# Case Study: A Minibinder Against a DUF1980 Domain-Containing Protein

The target is a DUF1980 domain-containing protein from Oscillospiraceae; the sequence shown may be one domain of it.

Target sequence: MRKTAILAAGLLLLTGCGETQDQEVHYIKTSVMYNTLTDMYQNPDDYLGKIYHMTGTLYPSTDQNGQTFYSVYVEGADGHGIGLELDYSSFEGLADYDTITVEGKLEKETGNVNGTHSEYLILRVSSLEKRESK

Starting binder sequence: MKLKELNFMKAEYIKRSDGRVLVLKDKDGNKLEIPDENFDPEEELKKQGYEIDEGLLEMLEEIQKVVESSEEKDDSDLVEEIFEVVDKYLQ

Predicted complex (target, then binder):
Amino acid sequence: MRKTAILAAGLLLLTGCGETQDQEVHYIKTSVMYNTLTDMYQNPDDYLGKIYHMTGTLYPSTDQNGQTFYSVYVEGADGHGIGLELDYSSFEGLADYDTITVEGKLEKETGNVNGTHSEYLILRVSSLEKRESK
Amino acid sequence: MKLKELNFMKAEYIKRSDGRVLVLKDKDGNKLEIPDENFDPEEELKKQGYEIDEGLLEMLEEIQKVVESSEEKDDSDLVEEIFEVVDKYLQ
């Protein structure tokens, strides 16, 4: 039996082979979300194609065309922040910096910036909920 | 299986098609899976091949109380409370 074939079973989940019964949702513990997202960016192959559930801040950004896009954002212990861009159909009813819980599949996105091929991580969101403030 | 390696167990919370589970792993990959529903801590340990350890049993009893008190509680909040219990016992 090949160990790489077992890892390729995760690739099967990525390909969406028409059966979603084995898709697991991995809950990211909020206290380690900063470190988890940092590791995601450093070692994306360990995370790609998996479904994550996480809670953070709805953080607005502006792209080079002036369009607003959103990330789920968290600050680390040193005060630096990290975000993961969200691909979702509607942020209606949300305000900037709301606390949100998102669930979605981690994928790579390809974009062109000044003619340069760029890859970045994006969460394909299937569920987004606003958390109540205390 | 002995739980001598409790100090090195990782905790993961996973939603599967048949339910949500807390998965505790040691550094060698041995697993203890705790369902997100009513369970008997002692029976669960025995069913999964673990010897009864007072610290582990106490942790599972606290998790059981969190699950039992979770009516109307959002699943994200429940999972974070379970992680907090786990952090208290597994360093």
């Amino acid at each position: 039996m090949r160990k790489t074939a077992i890892l390729a079973a995760g690739l099967l989940l990525l390909t969406g082979c028409g059966e979603t019964q084995d898709q697991e949702v991995h809950y990211i513990k909020t206290s380690v979300m900063y470190n988890t997202l940092t590791d995601m960016y450093q070692n994306p192959d360990d995370y790609l194609g998996k479904i994550y559930h996480m809670t953070g801040t709805l953080y607005p950004s502006t792209d080079q065309n002036g369009q607003t896009f959103y990330s789920v954002y968290v600050e680390g212990a040193d005060g630096h922040g990290i975000g993961l861009e969200l691909d979702y159909s509607s942020f209606e009813g949300l305000a900037d910096y709301d606390t949100i819980t998102v669930e979605g599949k981690l994928e790579k996105e390809t974009g062109n910036v000044n003619g340069t091929h760029s890859e970045y991580l994006i969460l394909r969101v299937s569920s987004l909920e606003k958390r109540e403030s205390k | 299986m002995k739980l001598k390696e409790l100090n090195f167990m990782k905790a993961e919370y996973i939603k599967r098609s048949d339910g949500r589970v807390l998965v505790l792993k040691d550094k060698d990959g041995n697993k203890l899976e705790i369902p997100d529903e009513n369970f008997d801590p002692e029976e669960e340990l025995k069913k999964q091949g673990y010897e009864i350890d007072e610290g582990l049993l106490e942790m599972l009893e606290e998790i059981q109380k969190v699950v039992e008190s979770s009516e109307e509680k959002d699943d994200s909040d429940l999972v974070e409370e379970i992680f907090e219990v786990v952090d208290k016992y597994l360093q």

The structures, and the verdict on whether each change helped or hurt binding, came from computation; no experiment has confirmed them.

## The helix entrance and the first strand

The first candidate carried two mutations, aspartate 74 to serine and aspartate 77 to alanine. Under this double variant, interaction with the target was predicted to be strongly disfavoured relative to the starting design, which remained the baseline. Asp74 lies in the loop leading into the binder's third helix, and Asp77 in that helix's first turns. Both had formed salt bridges with the target's Arg131, although Asp74 also sat near the like-charged Glu129. The variant gave no reliable pose, so its new contacts are unknown. Neither serine nor alanine carries a charge, and the loss of attraction to Arg131 probably contributed.

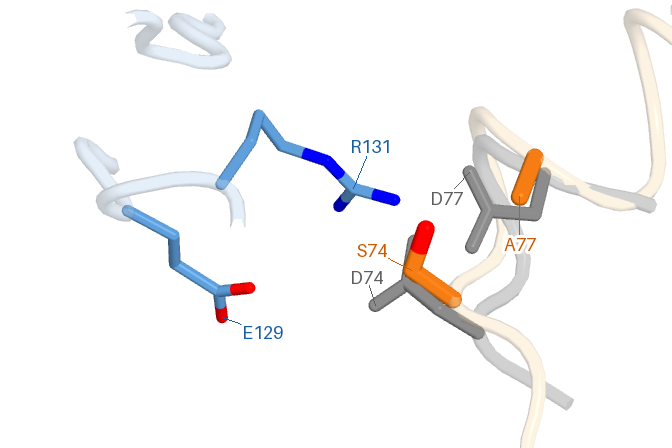
Binder mutations aspartate 74 to serine and aspartate 77 to alanine, old side chains gray and new ones orange, near target residues Glu129 and Arg131 in blue. Throughout, dashed lines are the polar contacts of just the one model drawn; the text counts only contacts that most of the models share.

The next candidate combined tyrosine 13 to valine with arginine 16 to asparagine, both on the binder's first strand. With these mutations, the binder was expected to bind more tightly than the baseline, and it became the new baseline. Val13 kept both the backbone hydrogen bond to the target's Tyr27 and the packing against it. Arg16 had paired with the target's Glu24, whereas Asn16 made only slight contact with Gln23. The pose shifted, and the binder's Lys15, Arg20 and Asp75 all gained contacts with Tyr27. These gains may have outweighed the lost salt bridge, but the two mutations cannot be judged separately.

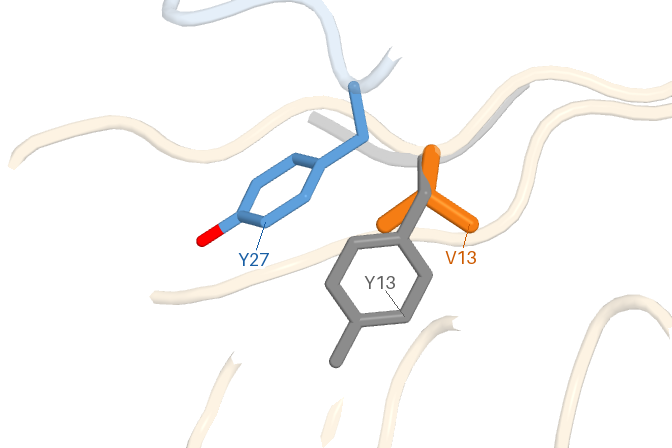
Binder mutation tyrosine 13 to valine, beside target residue Tyr27.

Tried next on the third helix: glutamate 80 to isoleucine with phenylalanine 83 to aspartate. Binding to the target dropped a long way below the baseline, per model, and the baseline was kept. Glu80 had hydrogen-bonded to the target's Thr30, through both its backbone and its side chain, while Phe83 had packed on the target's Lys29. No dependable pose emerged for the variant. The pair put a greasy side chain where a polar one had bonded and a charged one where an aromatic ring had packed, a mismatch that plausibly hurt at one or both positions.

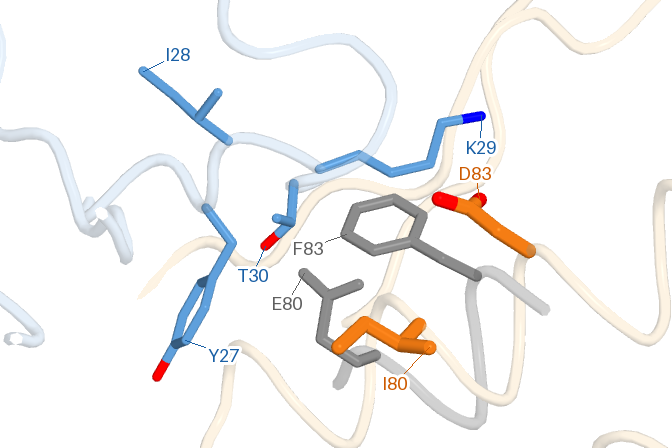
Binder mutations glutamate 80 to isoleucine and phenylalanine 83 to aspartate, near target residues Tyr27, Ile28, Lys29 and Thr30.

Another candidate returned to the helix entrance with aspartate 74 to serine and aspartate 75 to glutamine. Predicted affinity for this variant went down sharply, so the baseline did not change. Asp74 still held its salt bridge with the target's Arg131, and Asp75 both hydrogen-bonded to and packed on the target's Tyr27. The modelled complex was too uncertain to show what replaced these contacts. Both mutations removed negative charge, which may have weakened the attraction to Arg131 in particular.

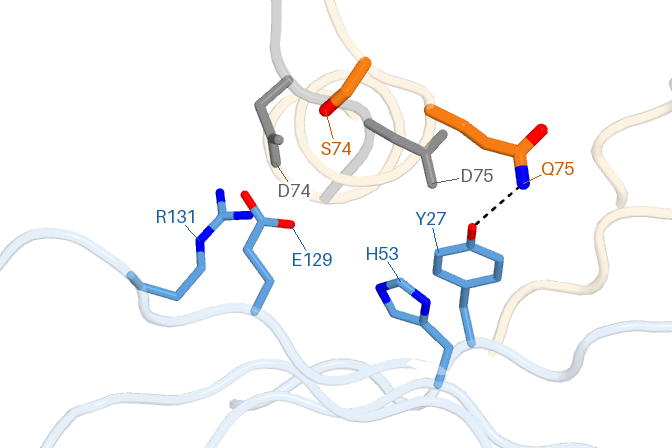
Binder mutations aspartate 75 to glutamine and aspartate 74 to serine, near target residues Tyr27, His53, Glu129 and Arg131.

Isoleucine 14 to alanine and arginine 20 to lysine came together in the following candidate. With both applied, binding to the target was presumably much reduced, and the baseline stayed in place. Ile14, on the first strand, had packed on the target's Glu24 and His26; Arg20, on the second strand, had packed on Tyr27. No trustworthy pose was obtained. Alanine offers much less surface for packing than isoleucine, a likely part of the loss. Lysine keeps arginine's positive charge, so a change of charge cannot be the explanation at position 20.

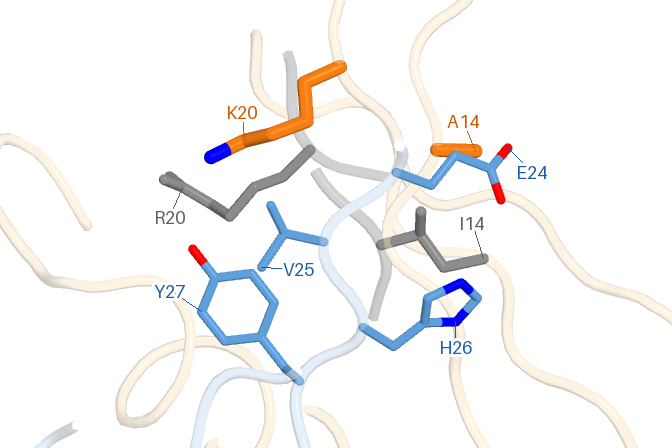
Binder mutations isoleucine 14 to alanine and arginine 20 to lysine, near target residues Glu24, Val25, His26 and Tyr27.

## The turn after the first strand

Consider serine 17 to histidine together with aspartate 74 to tyrosine. Relative to the baseline, the affinity of this binder for the target was predicted to be far lower, and the candidate was not carried forward. Ser17 sits in the turn between the binder's first two strands, where it had hydrogen-bonded to the target's Asp22. Asp74 again began in its salt bridge with Arg131. The variant's contacts could not be placed with confidence. Tyrosine can be polar but has no negative charge to offer Arg131, which may account for some of the damage.

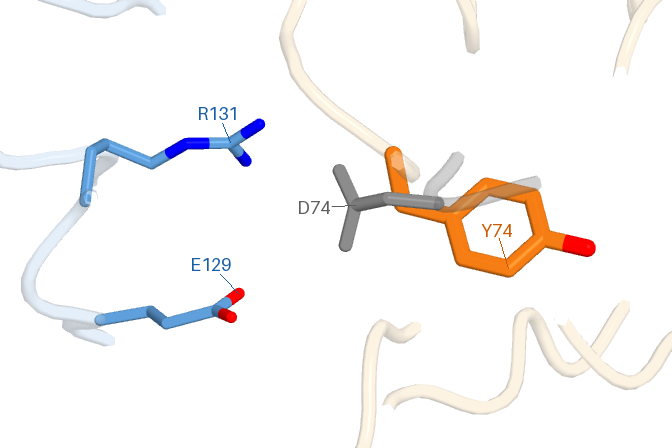
Binder mutation aspartate 74 to tyrosine, near target residues Glu129 and Arg131.

The next candidate placed glycine at two positions: glutamate 12 to glycine and serine 17 to glycine. Under this variant, interaction with the target was predicted to be heavily disfavoured, leaving the baseline as it was. Glu12, on the first strand, had made no lasting contact with the target, and Gly12 only grazed Glu24, Val25 and His26 in a different pose. At position 17 the hydrogen bond to the target's Asp22 disappeared, as expected when glycine has no side chain to make it. That loss alone need not explain so large a drop.

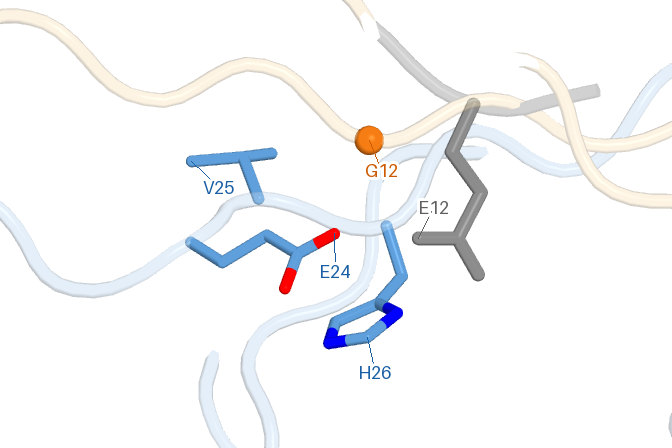
Binder mutation glutamate 12 to glycine, near target residues Glu24, Val25 and His26.

Aspartate 75 to glycine was next paired with phenylalanine 83 to tyrosine, both on the third helix. With these mutations, the binder was expected to bind much less tightly than the baseline, which therefore remained. Asp75 had contacted the target's Tyr27 by hydrogen bonding and packing, and Phe83 had packed on Lys29. The new arrangement was not resolved reliably. Glycine removed the side chain that had reached Tyr27, a plausible source of loss. Tyrosine kept the aromatic ring and added a polar group, and its separate effect is unknown.

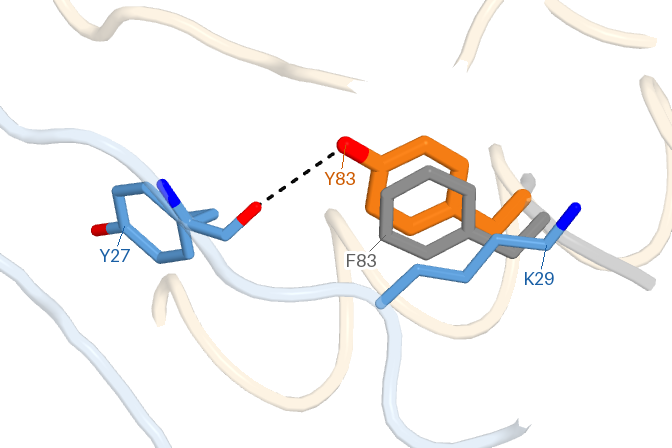
Binder mutation phenylalanine 83 to tyrosine, near target residues Tyr27 and Lys29.

Tried: valine 13 to isoleucine with serine 17 to tyrosine. Binding to the target fell far below the baseline, per model, and the earlier sequence was retained. Val13 had packed on the target's Tyr27 and bonded to it through the backbone, while Ser17 had held Asp22 by a hydrogen bond. No firm pose was available for comparison. Both replacements are larger, tyrosine greatly so, and crowding may have played a part, though the model does not show where.

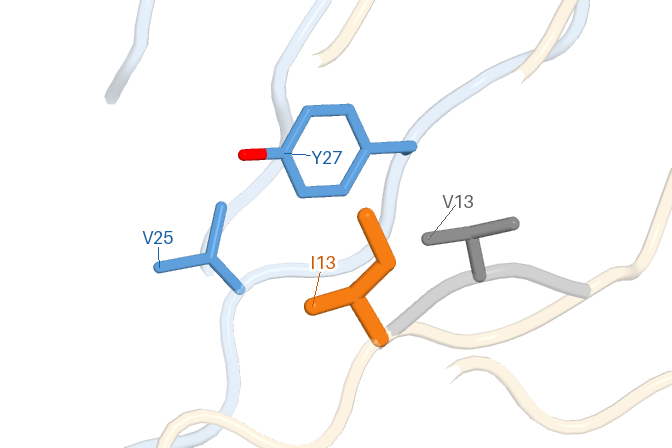
Binder mutation valine 13 to isoleucine, near target residues Val25 and Tyr27.

## The second strand and the third helix

Another candidate joined glutamate 12 to leucine with glutamate 80 to glutamine. Predicted affinity for the variant went down by a large margin, and the baseline held its place. Glu12 had no settled contact with the target, while Glu80 hydrogen-bonded to the target's Thr30. The variant's pose was too doubtful to interpret. Glutamine is still polar and could in principle hydrogen-bond, so the known contacts do not explain the size of the fall.

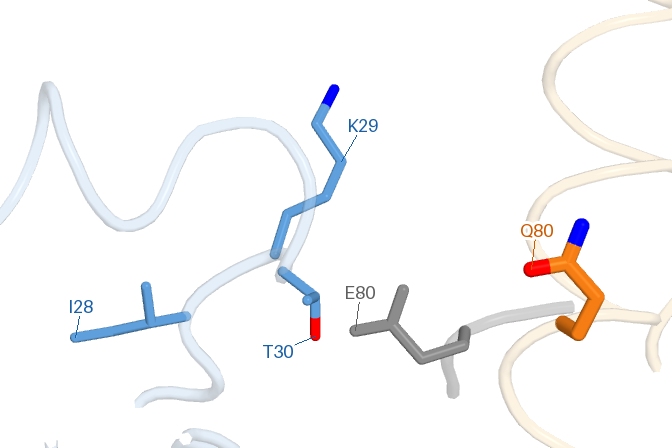
Binder mutation glutamate 80 to glutamine, near target residues Ile28, Lys29 and Thr30.

Valine 21 to threonine and lysine 25 to glutamate both fell on the binder's second strand. With them applied, binding to the target was presumably enhanced, and this candidate became the new baseline. Neither position touched the target before or after. The pose shifted, however: Phe8 now packed on the target's Val32, the backbone of Met9 hydrogen-bonded to Asn35, and Lys10 formed a salt bridge with Asp39. In exchange, Val13 lost its packing on Tyr27, and Lys15 lost its packing on Val25 and its hydrogen bond to Tyr27. The new contacts may account for the gain, but how the mutations brought them about is not evident.

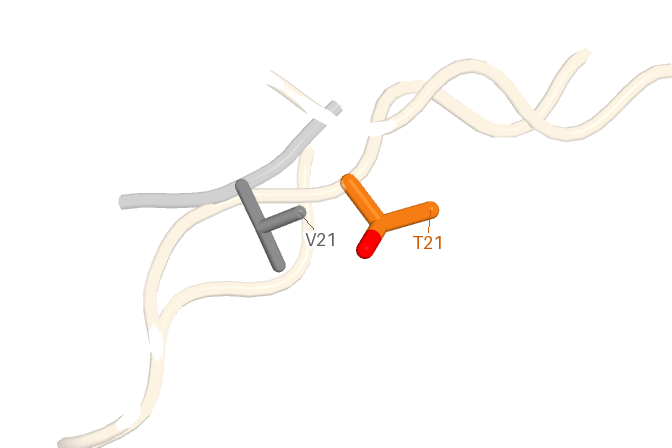
Binder mutation valine 21 to threonine, with no target residue close enough to be drawn.

Consider glutamate 80 to lysine and phenylalanine 83 to leucine, made on the new baseline. Relative to it, the affinity of this binder for the target was predicted to be greatly lowered, and the pair was dropped. After the shift in pose, Glu80 made only passing contact with the target's Arg131, while Phe83 packed on Ile28 and Lys29. No confident structure followed the change. Lysine brings positive charge towards the positive Arg131, a probable source of repulsion. Leucine is greasy but lacks an aromatic ring; its own share is unresolved.

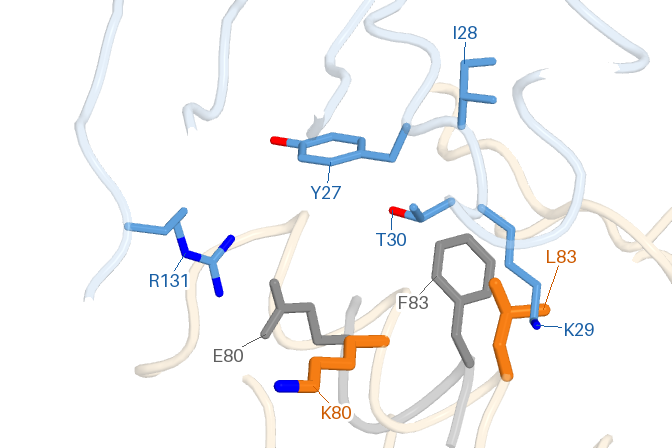
Binder mutations phenylalanine 83 to leucine and glutamate 80 to lysine, near target residues Tyr27, Ile28, Lys29, Thr30 and Arg131.

## The leading end of the first strand

The next candidate carried lysine 10 to serine and alanine 11 to glycine, neighbours on the first strand. Under this variant, interaction with the target was predicted to be severely disfavoured, and the baseline stood. Lys10 had formed a salt bridge with the target's Asp39 and a hydrogen bond to Tyr47. Ala11 had packed on Lys29 and bonded to it backbone to backbone. The replacement contacts could not be read from the model. Serine has no charge with which to answer Asp39, which probably mattered.

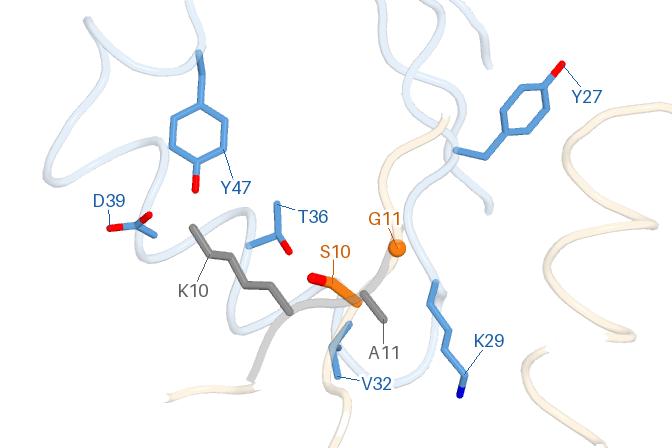
Binder mutations alanine 11 to glycine and lysine 10 to serine, near target residues Tyr27, Lys29, Val32, Thr36, Asp39 and Tyr47.

Phenylalanine 8 to tryptophan was combined with methionine 9 to alanine just ahead of those positions. With both in place, the binder was expected to bind less tightly than the baseline, so neither was kept. Phe8 had packed on the target's Val32, but Trp8 only skimmed it; the larger ring was perhaps a poorer fit. Ala9 preserved the hydrogen bond to Asn35, which is made by the binder's backbone and does not depend on the side chain.

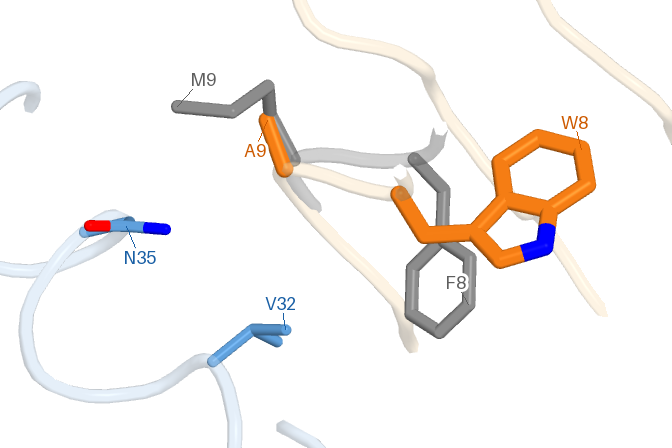
Binder mutations methionine 9 to alanine and phenylalanine 8 to tryptophan, near target residues Val32 and Asn35.

Tried: alanine 11 to isoleucine with asparagine 30 to lysine, the latter on the third strand. Binding to the target rose above the baseline, per model, and the candidate became the new baseline. Ile11 kept the backbone hydrogen bond and packing at the target's Lys29 and also reached Val32. Lys10 gained packing on Thr36. Phe8 lost Val32, and Ser17 lost its hydrogen bonds to Asp22. Lys30, like Asn30, had no settled target contact. The larger greasy surface at position 11 is a reasonable explanation, though the pair was not separated.

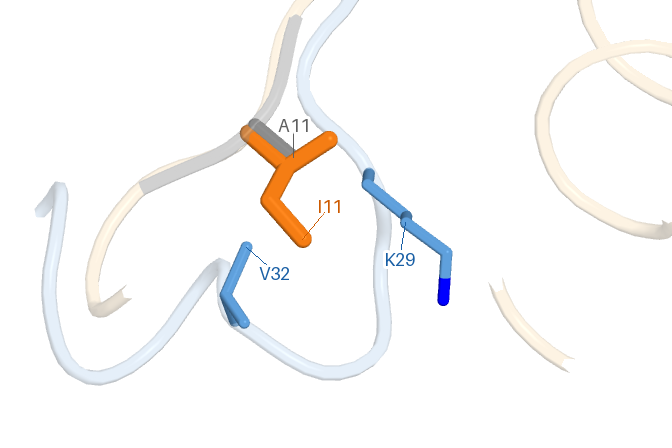
Binder mutation alanine 11 to isoleucine, near target residues Lys29 and Val32.

Another candidate changed isoleucine 11 to asparagine and lysine 15 to threonine. Predicted affinity for this variant went down steeply, and the baseline was retained. Asn11 made only light contact with the target's Tyr27 and Lys29. Thr15 kept its backbone hydrogen bond to Val25 and packed on Tyr27. Ser76 and Asp77 gained contacts with His53 and Arg131, but Met9, Lys10 and Glu12 lost theirs with Asn35, Thr36 and Ile28. Polar asparagine probably suits the greasy contact at Val32 poorly.

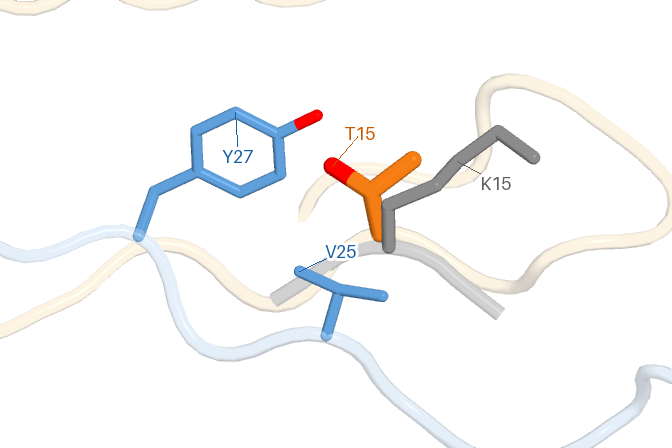
Binder mutation lysine 15 to threonine, near target residues Val25 and Tyr27.

## The third helix and the first strand

Glutamate 80 to serine was then joined by valine 86 to alanine, further along the third helix. With both applied, binding to the target was presumably reduced, and the baseline was left unchanged. In the current pose Glu80 formed a salt bridge with the target's Arg131, and Ser80 had no steady partner. Val86 had packed on Lys29, whereas the smaller Ala86 scarcely met it. Ser17 recovered a hydrogen bond to Asp22. Lost charge at 80 and lost bulk at 86 both fit the decline, in unknown proportions.

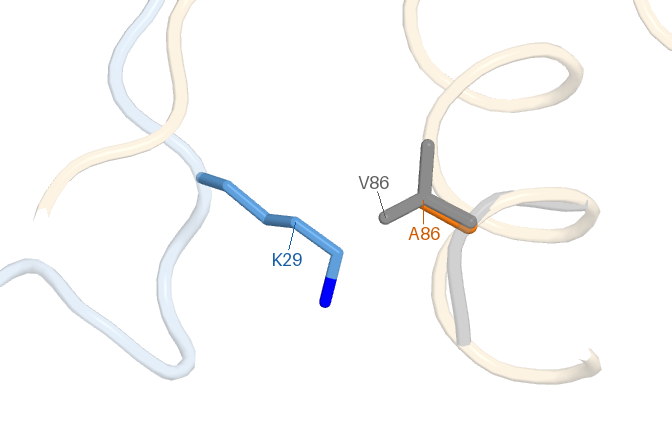
Binder mutation valine 86 to alanine, near target residue Lys29.

Consider lysine 10 to histidine with isoleucine 11 to alanine. Relative to the baseline, the affinity of this binder for the target was predicted to be very much lower, and the baseline persisted. Lys10 had touched the target's Thr36, Asp39 and Tyr47, and Ile11 had touched Lys29 and Val32; neither replacement kept a steady contact. Met9 and Glu12 lost contacts too, while Asn16 and Ser17 turned to Asp22. Histidine carries positive charge less reliably than lysine, and alanine is smaller than isoleucine, so both probably weakened the strand's hold.

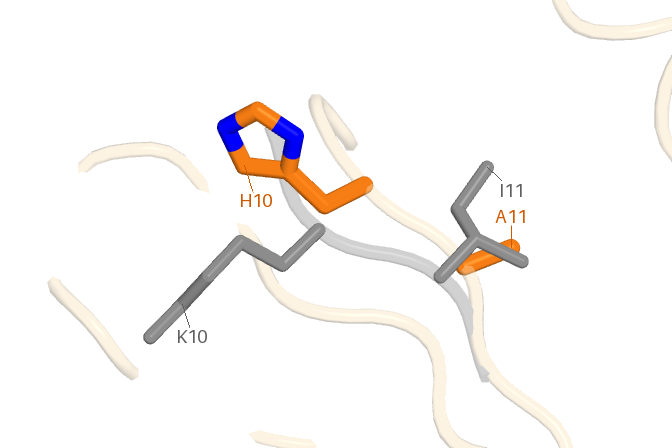
Binder mutations lysine 10 to histidine and isoleucine 11 to alanine, with no target residue close enough to be drawn.

Lysine 10 to glutamate was also paired with isoleucine 14 to leucine. Under this variant, interaction with the target was predicted to be strongly disfavoured, and the baseline was not replaced. Glu10 left Thr36, Asp39 and Tyr47 and contacted His26 instead, while Leu14 kept Glu24 but lost His26. The pose shifted: Ile11's backbone pairing moved from Lys29 to Tyr27, and Met9 paired with Lys29. Negative charge at position 10 would be expected to repel Asp39, consistent with the displaced strand.

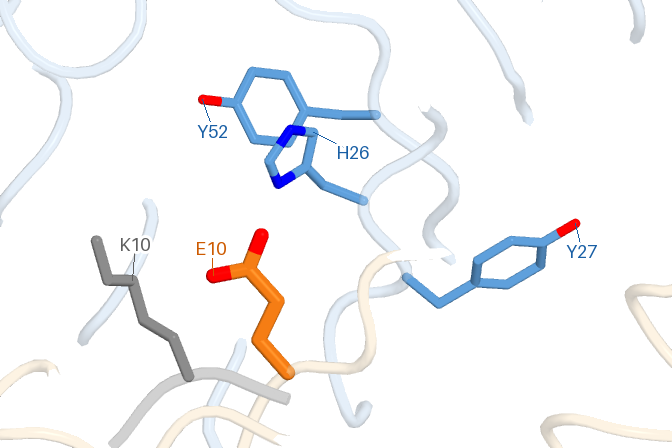
Binder mutation lysine 10 to glutamate, near target residues His26, Tyr27 and Tyr52.

## What this target wants from a binder

The best design was the baseline with isoleucine 11, valine 13, asparagine 16, threonine 21, glutamate 25 and lysine 30, and it was predicted to bind far better than the starting design.

Final binder sequence: MKLKELNFMKIEVIKNSDGRTLVLEDKDGKKLEIPDENFDPEEELKKQGYEIDEGLLEMLEEIQKVVESSEEKDDSDLVEEIFEVVDKYLQ

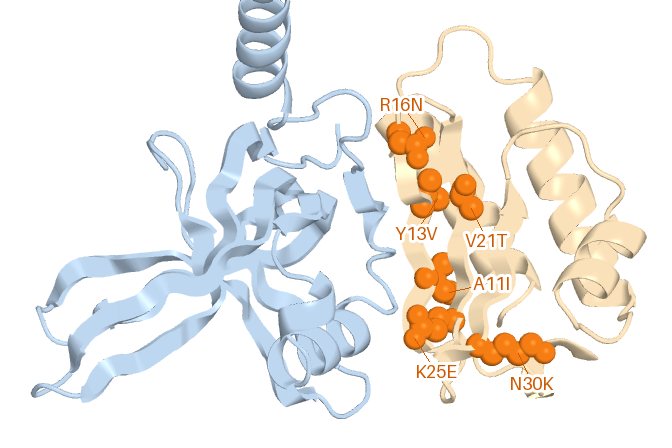
The whole final complex, with the target pale blue, the binder pale orange, and the side chains that differ from the start shown as orange spheres.

The predictions favoured a first strand that pairs by its backbone with the target's Val25, Tyr27 and Lys29. Within it, position 10 appeared to need a positive charge for Asp39: serine, histidine and glutamate all accompanied large losses. Position 11 seemed to want a sizeable greasy side chain against Lys29 and Val32, since isoleucine accompanied a gain and glycine, asparagine and alanine accompanied losses. Isoleucine at 14 was likewise better kept than alanine or leucine. At 13, valine fared well and isoleucine poorly, each in company with another change.

On the third helix, the predictions favoured phenylalanine at 83, packed on Tyr27, Ile28 and Lys29; aspartate, tyrosine and leucine there all came with large losses. Glutamate at 80 faced Arg131 in the final pose, and none of its four replacements was in a candidate that improved. Valine at 86 was preferable to alanine in the one pair that tested it. Asp87 formed a salt bridge with Lys29 but was never varied.

Around the helix entrance, keeping the acids at 74, 75 and 77 was the safer course, as was serine at 17, although these positions made no steady contact in the final pose. Positions 21, 25 and 30 never touched the target, yet changes there accompanied gains that contacts at those sites cannot explain.

What to avoid, on this evidence, is positive charge facing Arg131, negative charge facing Asp39, and small or polar side chains where the strand and helix pack. Every candidate carried two mutations, so these lessons describe consistent patterns, not isolated effects.